# Mutating a minibinder against a fungal integrase zinc-binding domain protein

A phenylalanine juts from one of the target's helices, next to a tryptophan and with several lysines nearby. This mix of aromatic rings and positive charge marks a site on a fungal integrase zinc-binding domain-containing protein, and facing it is a helical minibinder of 70 residues.

Target sequence: MQAAAGGIFPSALTFDTMVRDYLNNLSPKKREKALLSQYMYDNVMAVLHDPNCTSIGTAQFRFWAKKMFSLTSFGEETVIVHDGKPVAVKEQIYEVLTHCHAQASHGGRDKTSAQVRRYYSWIPKEIIARYVRDCPFCQNRRTSNSSNTRMSSSQAFFK

Starting binder: DEAIETFKAEEGPKTYRKVIKDMVEVLKEFGEKEVKELISEMYVPDIDLDDEILDALLKKAKKELKKELQ

Modelled complex:
């Protein structure tokens, strides 16, 4: 059950800011692979459906796609799997983290990461860590012990 | 090498062996010039492989490749 006003989870805006900051610290080629956009997901899917194709991306891209990923059936859908679990696309990560953090009962980084790792692959551990760091519920629990009256979320937003 | 021992402590010996195996495969397919870039991109969601660690791992992977070719 979500709490009322005061925020129980990071806002979507806060999350978008932390993702942007994370990606900006990576080289351009790493950015494209650290979080799989739907576009990149579709290209990997295409390579895996026709592994002998040479028209999609570079030889390095096709090698990476075939090395890191495989396809499996999940119901009527074919999905991309890495390390035995479906990969998350960039556009779903916020909802996945919100659900998993709730399932961990606002647990710390390690407990939340364990929940995420049970069901999904390809969510950077740094993003999981930042999500927990910026969770208002978790911040408030920490600041209640220290009598801190500043608004911590506005400072995190600055970065 | 201290970089390798730190890497093993942080990521575990199973991950270390996986990365070495993957480096050997990339060396065979694309040669040494492209191995650091491709390997650094393969694990970026969970593992940060800077140049120091990549160079140390590459030395180990080249030894492993020589053993395979003998």
């Amino acid at each position: 059950m979500q709490a009322a006003a005061g925020g129980i989870f990071p806002s979507a805006l806060t999350f978008d800011t932390m993702v942007r900051d994370y990606l900006n610290n990576l080289s351009p080629k790493k950015r494209e692979k650290a979080l799989l956009s739907q576009y990149m997901y579709d290209n990997v899917m295409a390579v895996l459906h026709d592994p002998n194709c040479t028209s999609i991306g570079t030889a390095q891209f096709r090698f990476w796609a075939k090395k890191m990923f495989s396809l499996t059936s999940f119901g009527e859908e074919t999905v991309i799997v890495h390390d035995g679990k479906p990969v998350a696309v960039k556009e779903q990560i916020y909802e996945v983290l919100t659900h998993c953090h709730a399932q961990a009962s606002h647990g710390g980084r390690d407990k939340t990461s364990a929940q995420v790792r049970r069901y999904y692959s390809w969510i950077p551990k740094e993003i999981i860590a930042r999500y927990v760091r910026d969770c208002p519920f978790c911040q408030n629990r920490r600041t209640s012990n220290s009598s801190n009256t500043r608004m911590s979320s506005s400072q995190a937003f600055f970065k | 090498d201290e970089a390798i021992e730190t890497f093993k402590a942080e990521e575990g010996p199973k991950t270390y062996r996986k990365v070495i195996k993957d480096m050997v495969e990339v060396l065979k397919e694309f040669g040494e010039k492209e191995v650091k870039e491709l390997i650094s991109e393969m694990y970026v969601p969970d593992i940060d492989l800077d140049d120091e660690i990549l160079d140390a791992l590459l030395k180990k992977a080249k030894k492993e490749l020589k053993k395979e070719l003998q």

Every structure and every effect on binding described here comes from computation, not experiment. Each round mutates the parent sequence, meaning the best design so far, and is judged against it.

## Round 1: Glu25 to Ser, Val26 to Phe and Leu49 to Ile

After these three mutations, is the binder predicted to hold the target more or less avidly?

Result: Far less avidly, it seems. In the parent, helix 2 uses Glu25 for a salt bridge with target Lys67 and Val26 to pack against target Phe63, while loop residue Leu49 only grazes target Lys30. The variant cannot be placed reliably on the target. Lost charge or crowding by the new ring could be responsible, but the mutations are not tested separately. The starting design remains the parent.

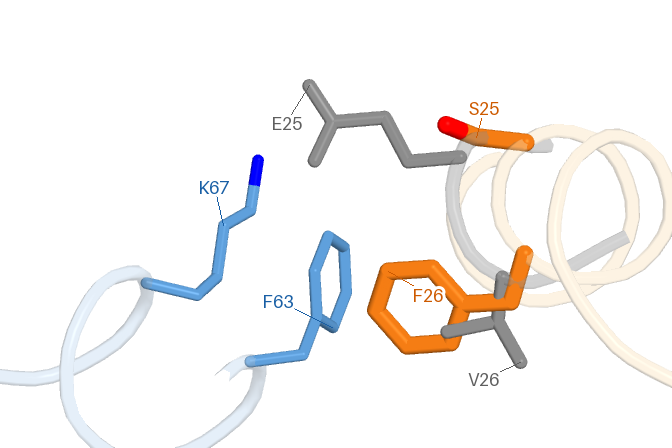
Val26 to Phe and Glu25 to Ser near target Phe63 and Lys67, with old side chains gray, new ones orange and target residues blue. Only one of the repeated predictions is pictured each time, with dashes for its possible hydrogen bonds; the description keeps to bonds found in a majority of the models.

## Round 2: Glu37 to Tyr

Can the Tyr37 variant out-bind the parent sequence in the prediction?

Result: No, it roughly ties, and is not kept. Glu37, on helix 3, forms a salt bridge with target Lys29, whereas tyrosine lies against that lysine. A lysine offers a hydrocarbon stem as well as a charged tip, so packing may make up for the missing charge pair.

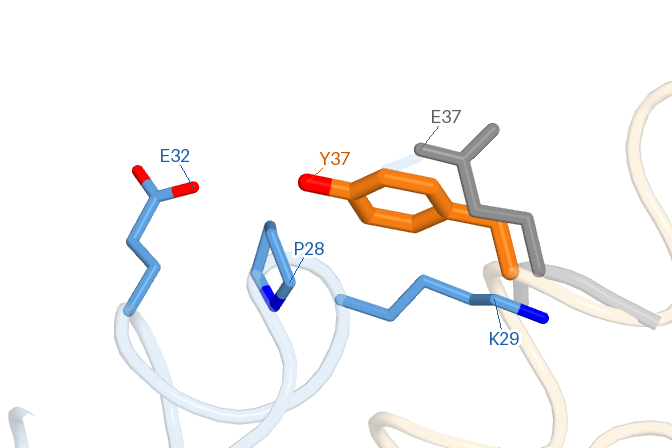
Glu37 to Tyr beside target Pro28, Lys29 and Glu32.

## Round 3: Glu29 to Lys, Ser40 to Gln and Glu41 to Gly

Is this trio a predicted upgrade?

Result: No, a downgrade, so the parent stands. The binder's new Lys29, on helix 2, and Gln40, on helix 3, turn glancing contacts into packing against target Phe63 and Lys30, respectively. Gly41, however, gives up glutamate's salt bridge with target Lys33 and hardly reaches it or target Lys29. Glycine can also loosen a helix, and added positive charge may be unwelcome among lysines, but no single mutation can be blamed.

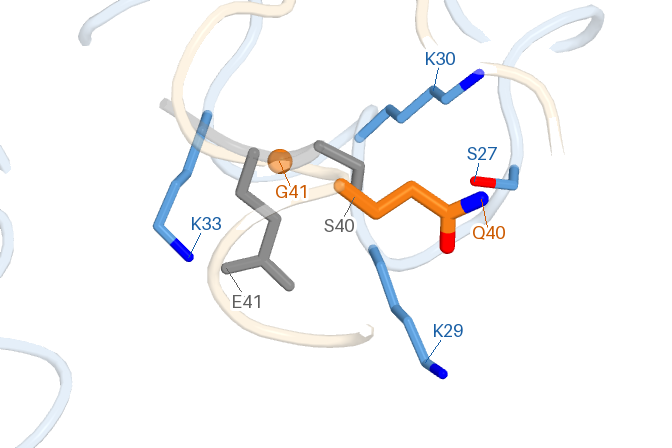
Glu41 to Gly and Ser40 to Gln near target Lys29, Lys30 and Lys33.

## Round 4: Asp46 to Val

Is predicted binding gained or reduced with Asp46 to Val?

Result: Reduced, and the mutation is dropped. Asp46, in the loop after helix 3, makes a salt bridge with target Arg117 and a backbone hydrogen bond to target Lys125. Valine keeps neither and merely brushes target His82, Trp122 and Lys125. This polar corner apparently has little use for a small hydrophobic group.

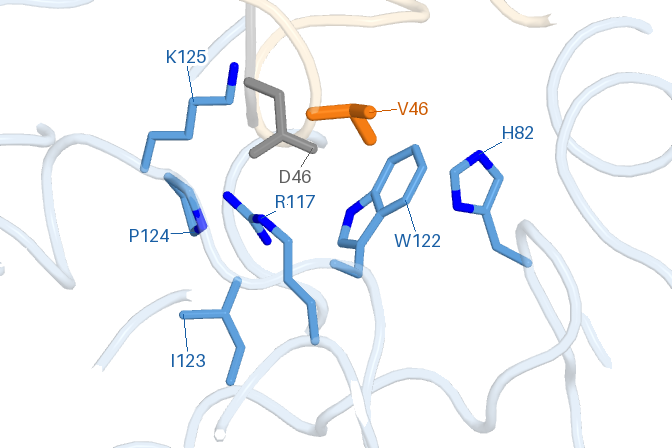
Asp46 to Val among target His82, Arg117, Trp122 and Lys125.

## Round 5: Phe30 to Leu

With leucine in place of Phe30, does the modelled binder grip more or less avidly?

Result: Less avidly, it appears, so phenylalanine stays. From the loop between helices 2 and 3, binder Phe30 spreads across target Ala59, Gln60 and Phe63. Leucine reaches only Phe63, and binder Met42 and Tyr43 also lose packing. Being hydrophobic seems insufficient here without the breadth of the ring.

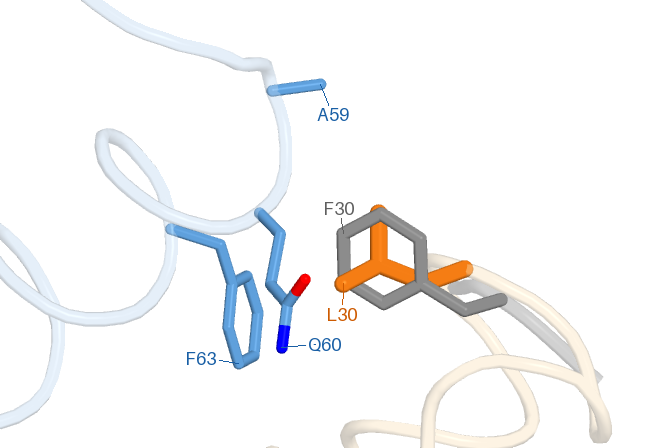
Phe30 to Leu facing target Ala59, Gln60 and Phe63.

## Round 6: Tyr43 to Ile

Is the Ile43 variant expected to out-bind the parent?

Result: No, it falls far short and is discarded. Tyr43, on helix 3, rests against target Met68, while isoleucine finds no lasting partner. Contacts with target Lys33, Gln60 and Lys67 change too. A shorter, beta-branched side chain may unsettle the helix's seating, though the lost Met68 contact alone hardly explains so large a drop.

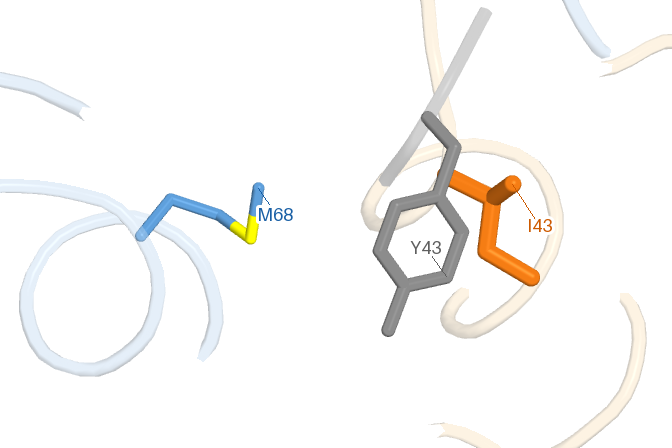
Tyr43 to Ile next to target Met68.

## Round 7: Asp22 to Trp

Does Asp22 to Trp compute as an upgrade?

Result: No, a downgrade, leaving the parent unchanged. Binder Asp22, on helix 2, packs against target Lys67 and pairs with its charge. Tryptophan instead lies on target Met68, which binder Tyr43 no longer contacts. The ring seems to take over an already occupied surface at the price of a salt bridge.

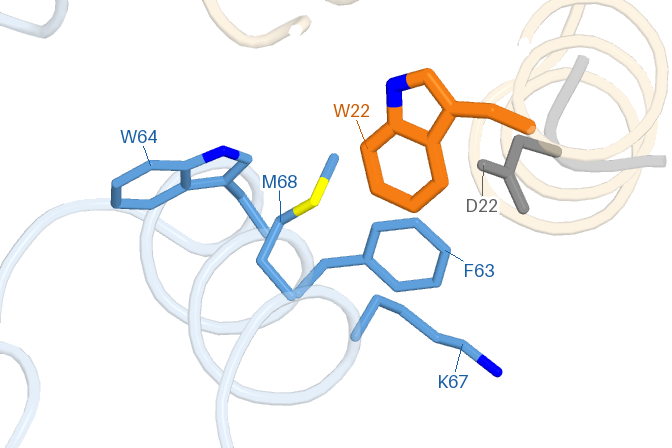
Asp22 to Trp near target Phe63, Trp64, Lys67 and Met68.

## Round 8: Phe30 to Ser

Does Phe30 to Ser raise or reduce predicted binding?

Result: It reduces it sharply, and is rejected. No trustworthy bound arrangement emerges, so the new contacts are unknown. Serine is small and polar, and presumably cannot cover the patch of target Ala59, Gln60 and Phe63 that the ring occupies.

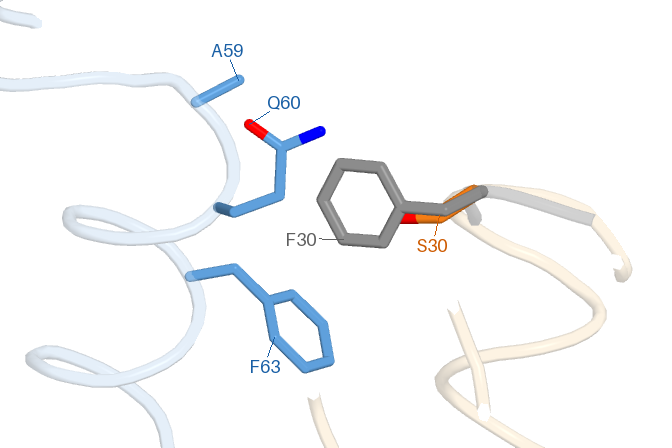
Phe30 to Ser, with the variant laid onto the earlier design's pose by target Ala59, Gln60 and Phe63.

## Round 9: Val44 to Thr

After Val44 to Thr, should we expect more or less avid binding?

Result: Apparently neither; predicted binding looks unchanged, and valine is retained. Val44, just past helix 3, nestles among target Leu26, Lys30, Lys33 and Ala34. Threonine keeps only the packing on Lys30 and Ala34. Its branched shape resembles valine's, which may be why its hydroxyl is tolerated.

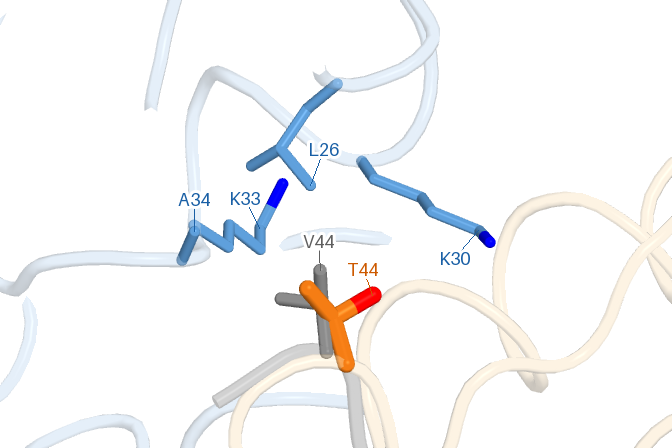
Val44 to Thr among target Leu26, Lys30, Lys33 and Ala34.

## Round 10: Phe30 to Lys

Can a binder with Phe30 changed to Lys beat the parent's modelled binding?

Result: No, it falls well short and is set aside. Lysine still touches target Phe63 but abandons Ala59 and Gln60, and binder Asp22 loses its salt bridge with target Lys67. As with leucine and serine, the likely problem is the missing broad ring, perhaps compounded by positive charge on an already basic site.

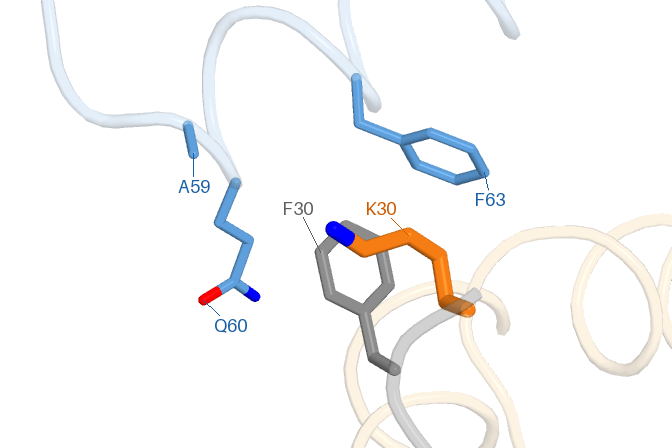
Phe30 to Lys opposite target Ala59, Gln60 and Phe63.

## Round 11: Pro45 to Ala

Is Pro45 to Ala an upgrade in the prediction?

Result: Yes, an upgrade, and it becomes the parent sequence. Loop residue Pro45 packs on target Trp122 and Pro124 and makes a backbone-to-backbone hydrogen bond with target Lys125. Alanine keeps the bond and the Pro124 contact, while binder Glu34 and Tyr43 lose contacts elsewhere. These changes do not explain the gain. Possibly the loop settles better without proline's constraint on the backbone.

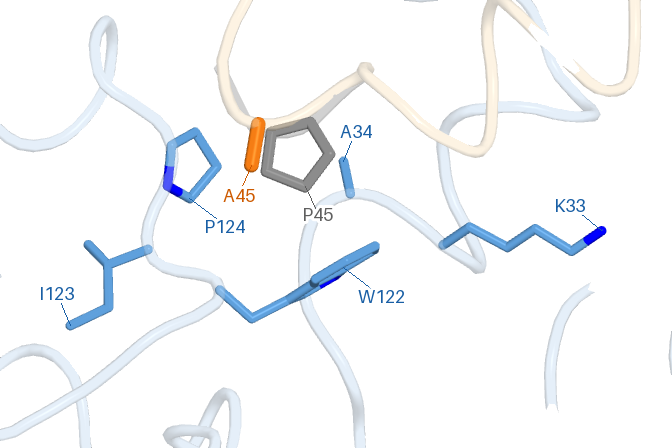
Pro45 to Ala near target Ala34, Trp122 and Pro124.

## Round 12: Glu41 to Ser

Is modelled binding gained or reduced when the Ala45 parent takes Glu41 to Ser?

Result: Reduced, so Glu41 stays for this parent. On helix 3, serine still packs against target Lys33 and adds a backbone hydrogen bond to target Trp64, but the salt bridge with Lys33 is gone. Binder Ala45 also loses its hold on target Pro124 and Lys125. In this setting, the new bond apparently cannot cover the losses.

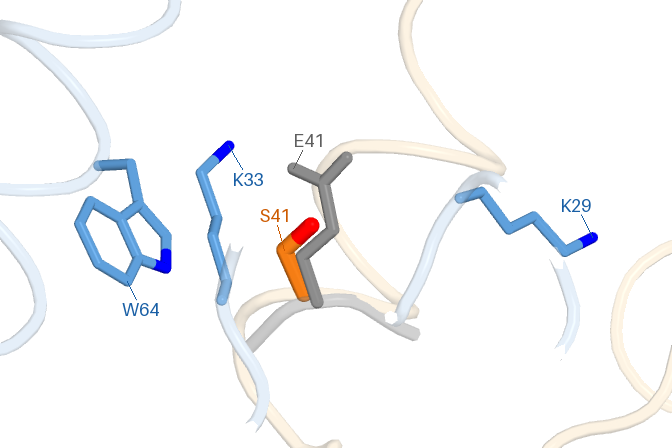
Glu41 to Ser near target Lys29, Lys33 and Trp64.

## Round 13: Glu25 to Asp, Val26 to Ala and Leu49 to Phe

With these three mutations, is the computed binding more or less avid?

Result: More avid, it seems, and all three are carried forward. Asp25 preserves the salt bridge with target Lys67 and the packing on it and Phe63, and Ala26 still meets Phe63. Phe49 makes no sustained contact, where leucine grazed target Lys30. Binder Lys18 gains a hydrogen bond to the backbone of target Lys67, while Glu37 loses its salt bridge. Shorter side chains may let helix 2 sit closer, but the credit belongs to the set.

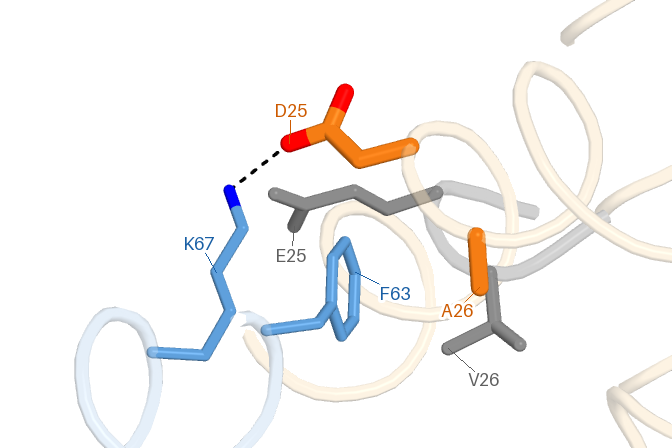
Glu25 to Asp and Val26 to Ala against target Phe63 and Lys67.

## Round 14: Glu41 to Ser

Can Glu41 to Ser, made on this new parent, out-bind it in the model?

Result: Yes, it can, and it joins the parent sequence. Glutamate packs on target Lys29 and Lys33, forming a salt bridge with the latter. Serine swaps that bridge for a hydrogen bond to Lys33 and packs on target Lys30 as well, while binder Glu37 comes to rest on target Lys29. The same mutation lowers predicted binding in round 12, so the intervening changes probably reposition helix 3 enough for a short polar side chain to fit.

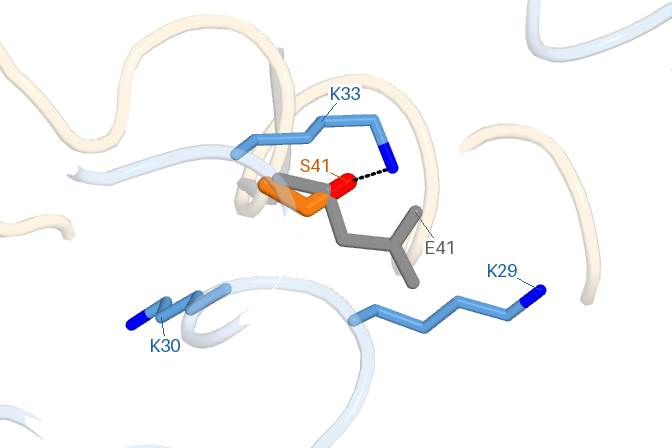
Glu41 to Ser among target Lys29, Lys30 and Lys33.

## Round 15: Ala45 to Val

Is Ala45 to Val a predicted upgrade?

Result: No, more of a sidegrade, so alanine stays. In this parent, Ala45 packs on target Trp122, and valine extends to target Ala34 and Pro124 too. Meanwhile, binder Met42 loses a backbone hydrogen bond to target Trp64, and Asp46 loses packing on target His82. Gains and losses may simply cancel.

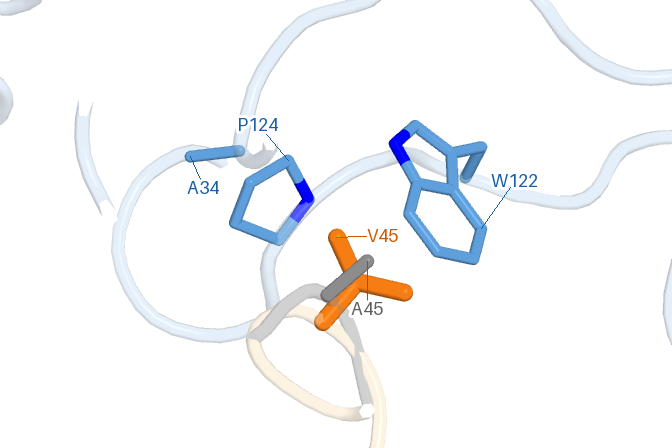
Ala45 to Val by target Ala34, Trp122 and Pro124.

## Round 16: Val44 to Ala

Is expected binding gained or reduced with Val44 to Ala?

Result: Greatly reduced, and the mutation is not adopted. Valine packs against target Lys30, Lys33 and Ala34, but alanine reaches only Lys30. Binder Ser40 and Ser41 lose contacts with the target's lysines as well. Since threonine is tolerated on an earlier parent, branched bulk here probably helps seat the whole segment.

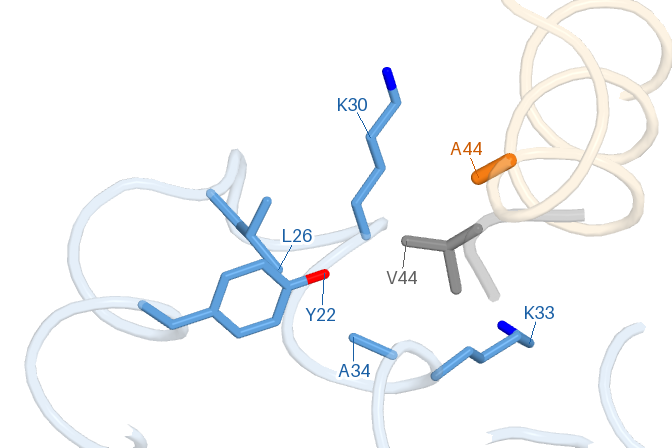
Val44 to Ala near target Leu26, Lys30, Lys33 and Ala34.

## What this target wants from a binder

The best design comes from round 14 and differs from the start by Asp25, Ala26, Ser41, Ala45 and Phe49. Its modelled interface is confident, and its predicted binding is far better than the starting design's.

Final binder: DEAIETFKAEEGPKTYRKVIKDMVDALKEFGEKEVKELISSMYVADIDFDDEILDALLKKAKKELKKELQ

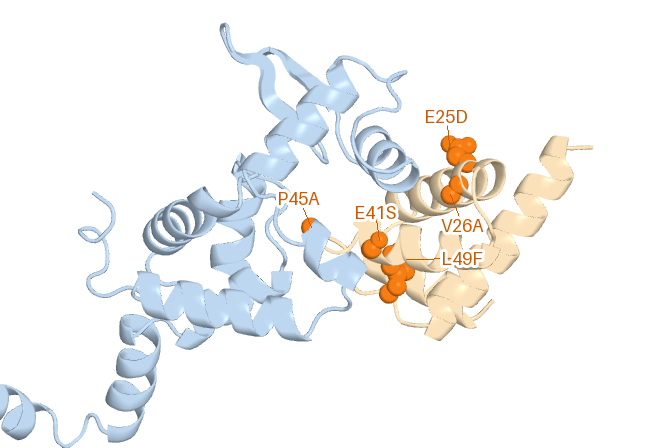
The whole final complex, with the target pale blue, the binder pale orange and side chains that differ from the start as orange spheres.

The predictions favor a broad aromatic ring at binder position 30, covering target Ala59, Gln60 and Phe63. Binder Leu38 and Met42, never mutated here, continue that hydrophobic face, with Met42 reaching target Trp64 and Met68. Tyrosine is preferred to isoleucine at binder position 43, and position 44 needs a branched side chain of valine's size against target Lys30, Lys33 and Ala34.

Around this core, the predictions favor acidic residues at binder positions 22 and 25 for target Lys67, and aspartate at 46, which ends up hydrogen-bonded to target His82. Alanine or valine suits position 45. Alanine at 26 is favored as part of a set with Asp25 and Phe49, and serine at 41 helps only once that set is present.

The changes to avoid, as modelled, are removing the ring at binder position 30, shrinking position 44 to alanine, and trading Asp22 or Asp46 for a hydrophobic residue. Extra contacts do not guarantee better predicted binding, and a mutation that loses on one parent can be worth trying on another.